Interviewer: The target is thioredoxin from Mycenaceae: MSMPVEVHSIQEWNNIVEASRAAGKTIVVDFHAEWCGPCKVIAPRFNQLASQNPQVQFLRVDVDEQSQIAEAFHITAMPTFFAIKDQSVVGTLRGADPKALAHLVRQHAGPNPPVAPSALNDKENSQPAVSYL

The starting antibody Fv is: VH: EVQLVQSGAEVKKPGSSVKVSCKASGYQSSIDTDSWVRQAPGQGLEWMGEIVPFLNMFYYAQKFQGRVTITADESTSTAYMELSSLRSEDTAVYYCARNIGDEEKPSDYWGQGTLVTVSS VL: NFMLTQPHSVSESPGKTVTISCTRSSGSSGSRFVQWYQQRPGSAPTTVIYRDKTRPSGVPDRFSGSIDSSSNSASLTISGLKTEDEADYYCQSRKFGFAYIVFGGGTKLTVL

A model of the two together, with the target as the first chain:
Amino acid sequence: MSMPVEVHSIQEWNNIVEASRAAGKTIVVDFHAEWCGPCKVIAPRFNQLASQNPQVQFLRVDVDEQSQIAEAFHITAMPTFFAIKDQSVVGTLRGADPKALAHLVRQHAGPNPPVAPSALNDKENSQPAVSYL
Amino acid sequence: EVQLVQSGAEVKKPGSSVKVSCKASGYQSSIDTDSWVRQAPGQGLEWMGEIVPFLNMFYYAQKFQGRVTITADESTSTAYMELSSLRSEDTAVYYCARNIGDEEKPSDYWGQGTLVTVSS
Amino acid sequence: NFMLTQPHSVSESPGKTVTISCTRSSGSSGSRFVQWYQQRPGSAPTTVIYRDKTRPSGVPDRFSGSIDSSSNSASLTISGLKTEDEADYYCQSRKFGFAYIVFGGGTKLTVL
């Protein structure tokens, strides 16, 4: 079962980006903060999408702990999600919109191996992104 | 002081490729990024893409997706832009621009430009 | 589509003040930093305003930037105009939802 990986350093980011490129995997990254309410609301859906899409590498980046990564991605609000393929951004989503997040993943995930149906439903509320200072 | 020096002008035939280099000297940080911008004769500035070397990331304008490749060589402080399948409308001056990623010099710095002429 | 709209040209006399506008064509749910570049004929662009309001080292304090969220616009203001300020000026920002850079169409400043 795939789980999102919290990135703790630029080196860890680079190792994962290279491994994902080599494996032909799309990355979906969640930029979040501990103080961000909408980030916490969307997190269960993000985790569910990770478990449902093992062909995709799901990442999380704390904007306060990884400020250089967040600044390079020009984060202005949380949560913000990017889809990355072959080291290039191919899609973005700002805000805690569970349906839009599922669409972002579906649009960029590529072929998915056969998976037994999940029994768990995900309960989500859409919330606007909060500004990043 | 930051200086960006680009490779010289090129004349190309349609269907070929061009690779422009951009060598940086002076102040640099580990989190600098490079953008590539072109300007057709008498026209405005058009962004082509950006490389973020310290994160191994690339952002390409949709118009150029599939035709442009931006790379960097950290050991020589040189960035490269390659544009393939050239057409006459690709005739332009191509600029590199470097964003210095720390507070000491918080600005974009531009190369002198490289004229690429595509003619049959 | 996201666009940055600038006036095609502006003119003003030496010593006076000019303001160049930069307006987003699409509704925006958030602000993005705006940069301003000066390009003299035959030369590469140079940065005159970074991140809405910041002047890089070496840029005279008569150059200033401002933001008006209510009209979804940014402005470059040049006071005490000098003939050397005659140039093309471009605003630049990033497209919402993508990390793409977008330039305005450019404004030719004539100093009469």

Where do they meet?

Designer: Every structure and binding effect here is a computer prediction, with nothing measured. Numbering is sequential along each chain, and antibody residues are marked heavy or light.

CDR-H2 settles heavy Phe54, Leu55 and Met57 against a largely hydrophobic patch including target Ile10, Trp13, Ile69 and Phe73. Heavy Phe58 pairs backbones with target Gln87, while the light chain reaches target Glu71, His74, Thr92 and Arg94.

Interviewer: What happens in round one, with heavy p.Phe54Tyr and p.Leu55Lys, plus light p.Arg32Ser and p.Arg94Gly?

Designer: Predicted affinity decreases sharply, so the start remains the working design. No reliable pose emerges. Lysine plausibly brings charge into the hydrophobic patch, and glycine cannot reproduce light Arg94's side-chain hydrogen bond to target His74.

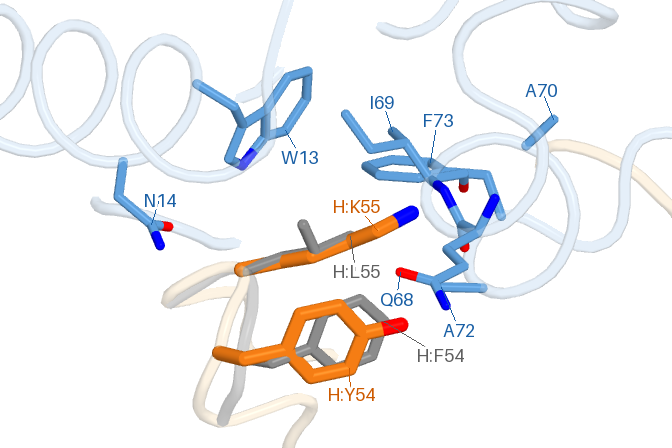
Heavy p.Leu55Lys and p.Phe54Tyr are overlaid on the earlier pose near target Trp13 and Phe73, with old side chains gray, new ones orange and target residues blue. Here and below, any dashes link polar atoms that lie close in one sampled model; the discussion ignores those that don't recur across predictions.

Interviewer: And heavy p.Ile31Ser and p.Glu104Gly, with light p.Ser29Ile and p.Phe96Asp?

Designer: The set is predicted to be harmless, but isn't kept. Light Asp96 replaces packing against target Arg94 with a salt bridge. Meanwhile, light Arg51 loses its bridge to target Glu71 and heavy Ser31 only grazes target Gln68, perhaps cancelling the gain.

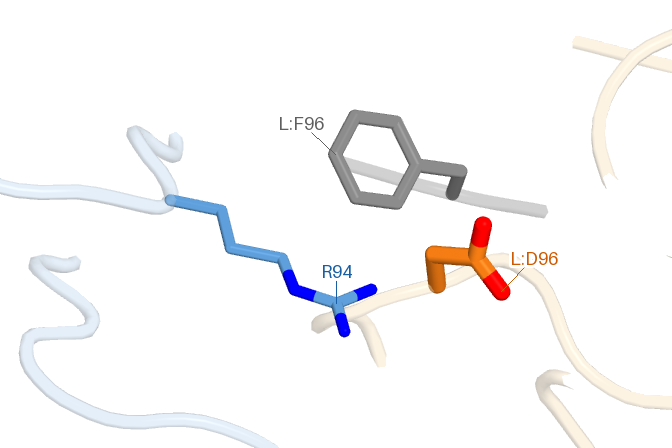
Light p.Phe96Asp is shown beside target Arg94.

Interviewer: What about heavy p.Gly101Phe with light p.Ser31Asn, p.Arg32Asn and p.Phe96Asp?

Designer: They are predicted to improve binding greatly, and all enter the working design. Heavy Phe101 adds packing against target Glu71 and Ala72. Light Asn32 hydrogen-bonds to target Arg94, probably relieving repulsion between two arginines. Light Asn31 gains backbone hydrogen bonds with target Thr76 and Arg94, and light Asp96 bonds to target Thr92. No single mutation can claim the credit.

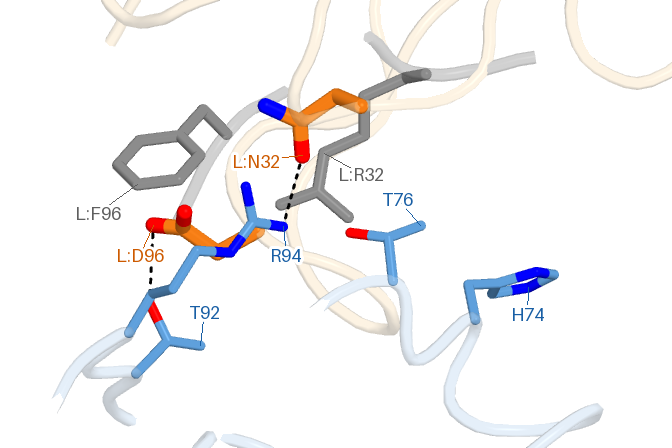
Light p.Phe96Asp and p.Arg32Asn appear with target Thr92 and Arg94.

Interviewer: How do heavy p.Asn56Gln and light p.Tyr100Lys fare?

Designer: Predicted affinity increases, and both carry forward. The longer glutamine keeps the hydrogen bond to target Asn14, adding packing and a bond to its backbone. Light position 100 makes no lasting contact either way, though it could contribute indirectly.

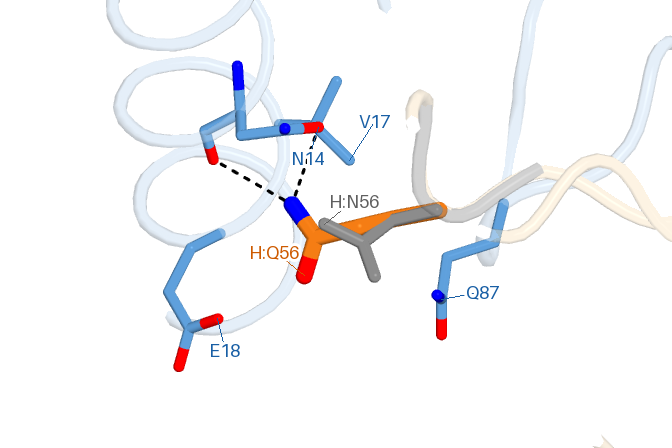
Heavy p.Asn56Gln appears with target Asn14 and Gln87.

Interviewer: Round five brings heavy p.Phe58His with light p.Arg51Phe, p.Gly97Thr and p.Phe98Trp.

Designer: That is predicted to be very harmful. Heavy His58 preserves the backbone pairing, but light Phe51 gives up the salt bridge to target Glu71. Light Trp98 still lies against target Phe73, yet loses phenylalanine's backbone bond to it. Either loss could matter.

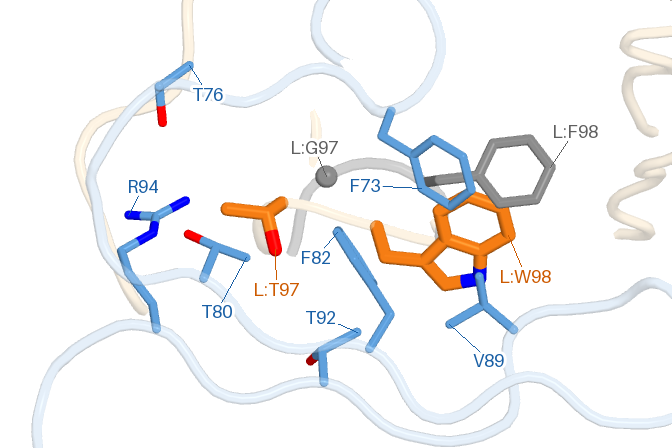
Light p.Phe98Trp and p.Gly97Thr appear with target Phe73, Val89 and Thr92.

Interviewer: And heavy p.Phe54Ala with light p.Asn31Ser?

Designer: Predicted affinity holds level, and the working design stays. Alanine sheds the ring's packing against target Ile10, Gln68 and Ala72. Neighbours may compensate: heavy Leu55 reaches target Ile10, and heavy Ser30 hydrogen-bonds to target Gln68. Light Ser31 retains asparagine's contacts.

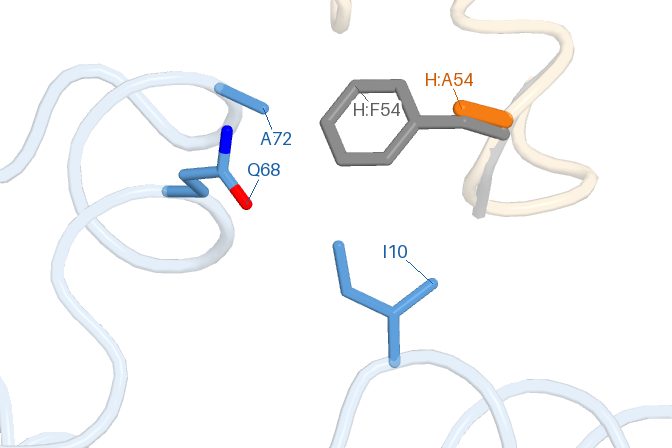
Heavy p.Phe54Ala is shown with target Ile10, Gln68 and Ala72.

Interviewer: What of heavy p.Leu55Met and p.Phe58Arg, with light p.Asn31Gln and p.Phe98Gly?

Designer: They are predicted to impair binding severely. Both heavy replacements keep most contacts, which points toward the light chain. Light Gly98 loses the backbone bond to target Phe73 and the packing against target Phe73 and Val89, while light Gln31 lets go of target Arg94.

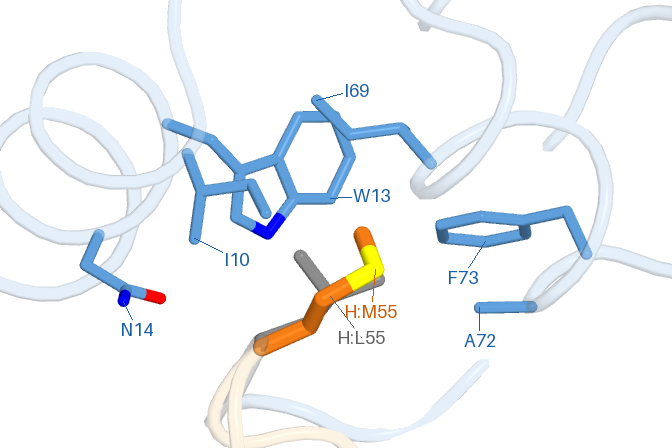
Heavy p.Leu55Met appears among target Trp13, Ile69 and Phe73.

Interviewer: Next come heavy p.Leu55Trp and p.Tyr59Phe, with light p.Arg51Leu and p.Arg94Ser.

Designer: Predicted affinity decreases steeply. Without a trustworthy pose, explanations are tentative. Tryptophan may crowd leucine's place beside target Trp13, and the arginines that held target Glu71 and His74 are both gone.

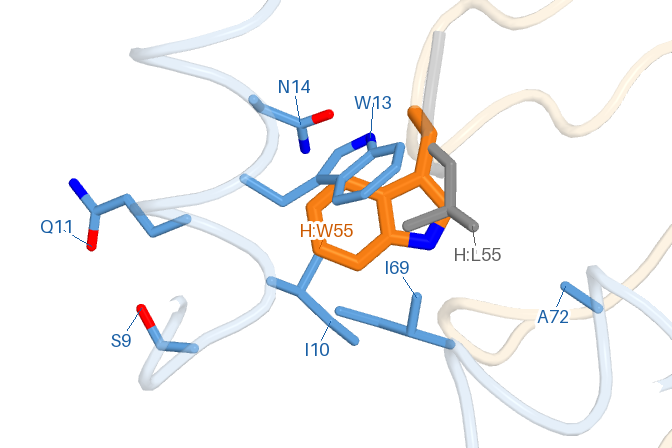
Heavy p.Leu55Trp is overlaid on the earlier pose near target Ile10 and Trp13.

Interviewer: How about heavy p.Ile31Ser and p.Gln56Gly, with light p.Phe98Thr and p.Ala99Leu?

Designer: Together they are predicted to be harmless, and aren't kept. Light Thr98 leaves target Phe73, but light Leu99 covers target Phe73, Phe82 and Val89, which alanine did not. One hydrophobic side chain seems to stand in for its neighbour. Heavy Gly56 loses target Asn14, while heavy Ser31 trades packing for a hydrogen bond to target Gln68.

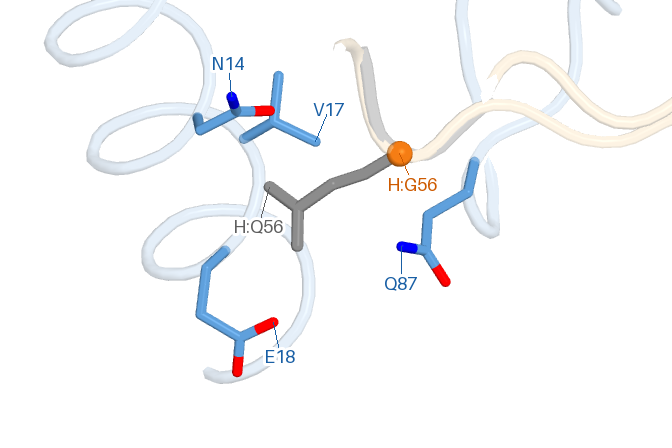
Heavy p.Gln56Gly is shown with target Asn14 and Gln87.

Interviewer: Round ten has heavy p.Pro53Ala with light p.Thr54Asn, p.Pro56Met and p.Gly97Asn.

Designer: This is predicted to be very harmful. Light Asn97 now rests against target Thr92, while light Asp96 loses its hold there. The other mutated positions make no lasting contact, so contacts explain little. Removing two prolines might loosen the loops.

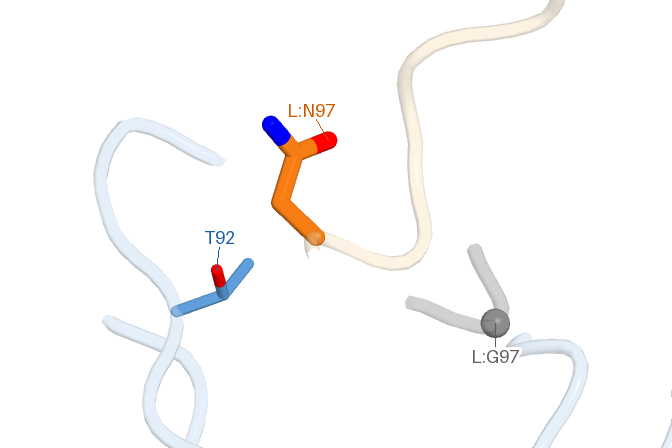
Light p.Gly97Asn appears beside target Thr92, with the old binder overlaid on the new pose.

Interviewer: And heavy p.Phe54Met and p.Leu55Tyr, with light p.Asn31Glu and p.Asp96Gly?

Designer: Predicted affinity decreases greatly. The antibody adopts a different pose, with heavy Met54 and Tyr55 moving toward target Gln87. Light Glu31 loses the bonds to target Thr76 and Arg94, and light Gly96 the bond to target Thr92. Tyrosine may be too bulky or polar for leucine's niche.

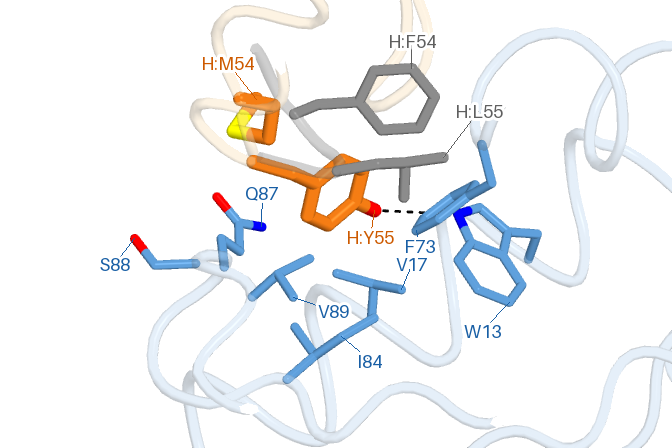
Heavy p.Leu55Tyr and p.Phe54Met appear near target Trp13 and Gln87, with the old binder overlaid on the new pose.

Interviewer: What do heavy p.Gln56Gly and p.Glu103Ser do?

Designer: Predicted affinity is essentially unchanged, and neither is kept. Glycine drops the contacts with target Asn14 but retains the backbone bond to target Gln87, and heavy position 103 stays uninvolved. Glutamine's side chain thus looks dispensable, a reason not to credit it alone for round four.

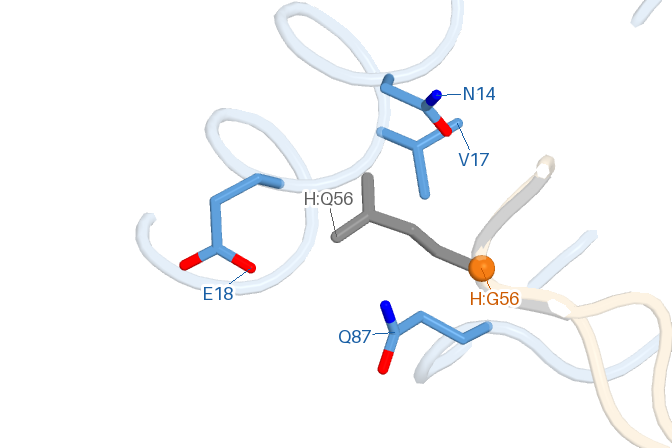
Heavy p.Gln56Gly appears with target Asn14, Glu18 and Gln87.

Interviewer: What about heavy p.Gln28Ile and p.Asp34Thr, with light p.Gly97Asn and p.Phe98Thr?

Designer: They are predicted to impair binding substantially. Neither heavy position engages the target, but the pose shifts. Light Thr98 abandons target Phe73 and Val89, and light Asn97 only brushes target Thr92 and Arg94. Unlike round nine, there is no light Leu99 to fill in, which may explain the difference.

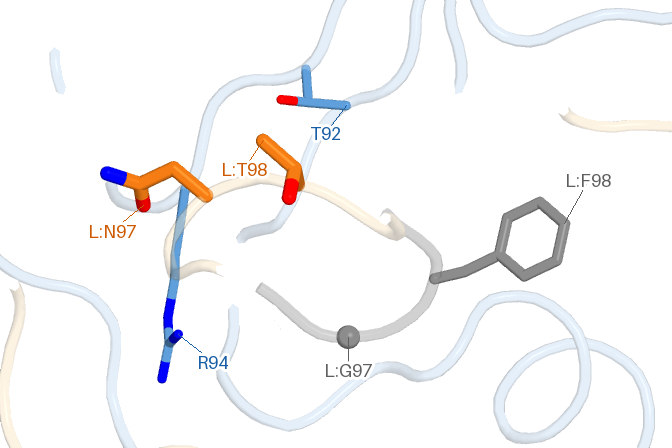
Light p.Phe98Thr and p.Gly97Asn appear near target Thr92 and Arg94, with the old binder overlaid on the new pose.

Interviewer: And heavy p.Gln56Leu with light p.Gly97Asn, p.Phe98Thr and p.Ala99Leu?

Designer: The combination is predicted to be helpful and becomes the working design. Light Leu99 takes over from light Phe98, covering target Phe73, Phe82 and Val89. Light Asn97 pairs backbones with target Gly91 and Thr92, although light Asp96 releases the latter. Heavy Leu56 exchanges hydrogen bonds to target Asn14 for packing across target Asn14 and Glu18. Light Asn97 featured in two setbacks, so its value apparently depends on its neighbours.

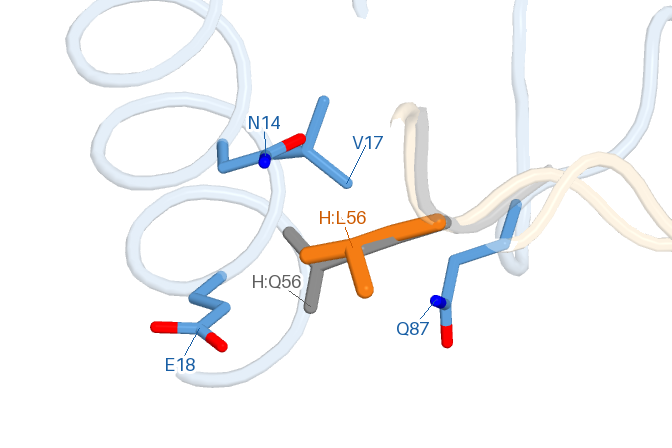
Heavy p.Gln56Leu is shown with target Asn14 and Glu18.

Interviewer: Which design is best overall?

Designer: That one, with predicted binding far better than the start's: VH: EVQLVQSGAEVKKPGSSVKVSCKASGYQSSIDTDSWVRQAPGQGLEWMGEIVPFLLMFYYAQKFQGRVTITADESTSTAYMELSSLRSEDTAVYYCARNIFDEEKPSDYWGQGTLVTVSS VL: NFMLTQPHSVSESPGKTVTISCTRSSGSSGNNFVQWYQQRPGSAPTTVIYRDKTRPSGVPDRFSGSIDSSSNSASLTISGLKTEDEADYYCQSRKDNTLKIVFGGGTKLTVL

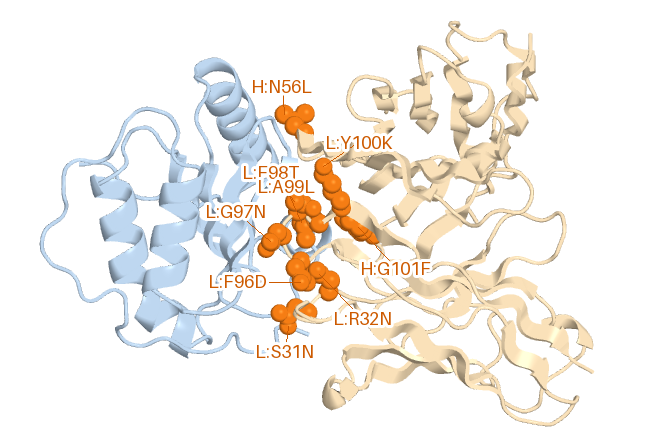
The final complex shows the target in pale blue, the binder in pale orange and side chains differing from the start as orange spheres.

Interviewer: What does this target want from a binder?

Designer: The predictions favor hydrophobic cover around target Phe73 from both chains: heavy Leu55 and Met57, plus either light Phe98 or light Leu99. The best design adds aromatic packing from heavy Phe101 and backbone pairing through heavy Phe58 and light Asn97. Around that core, the favored partners are light Arg51 for target Glu71, light Arg94 for target His74, and neutral, polar light Asn32 for target Arg94. Heavy positions 54 and 56 tolerate small side chains.

The predictions argue against charge or large rings at heavy position 55, removing light Arg51 or Arg94, and shrinking light Phe98 without a hydrophobic replacement next door. Since the mutations always come in groups, each preference remains an inference.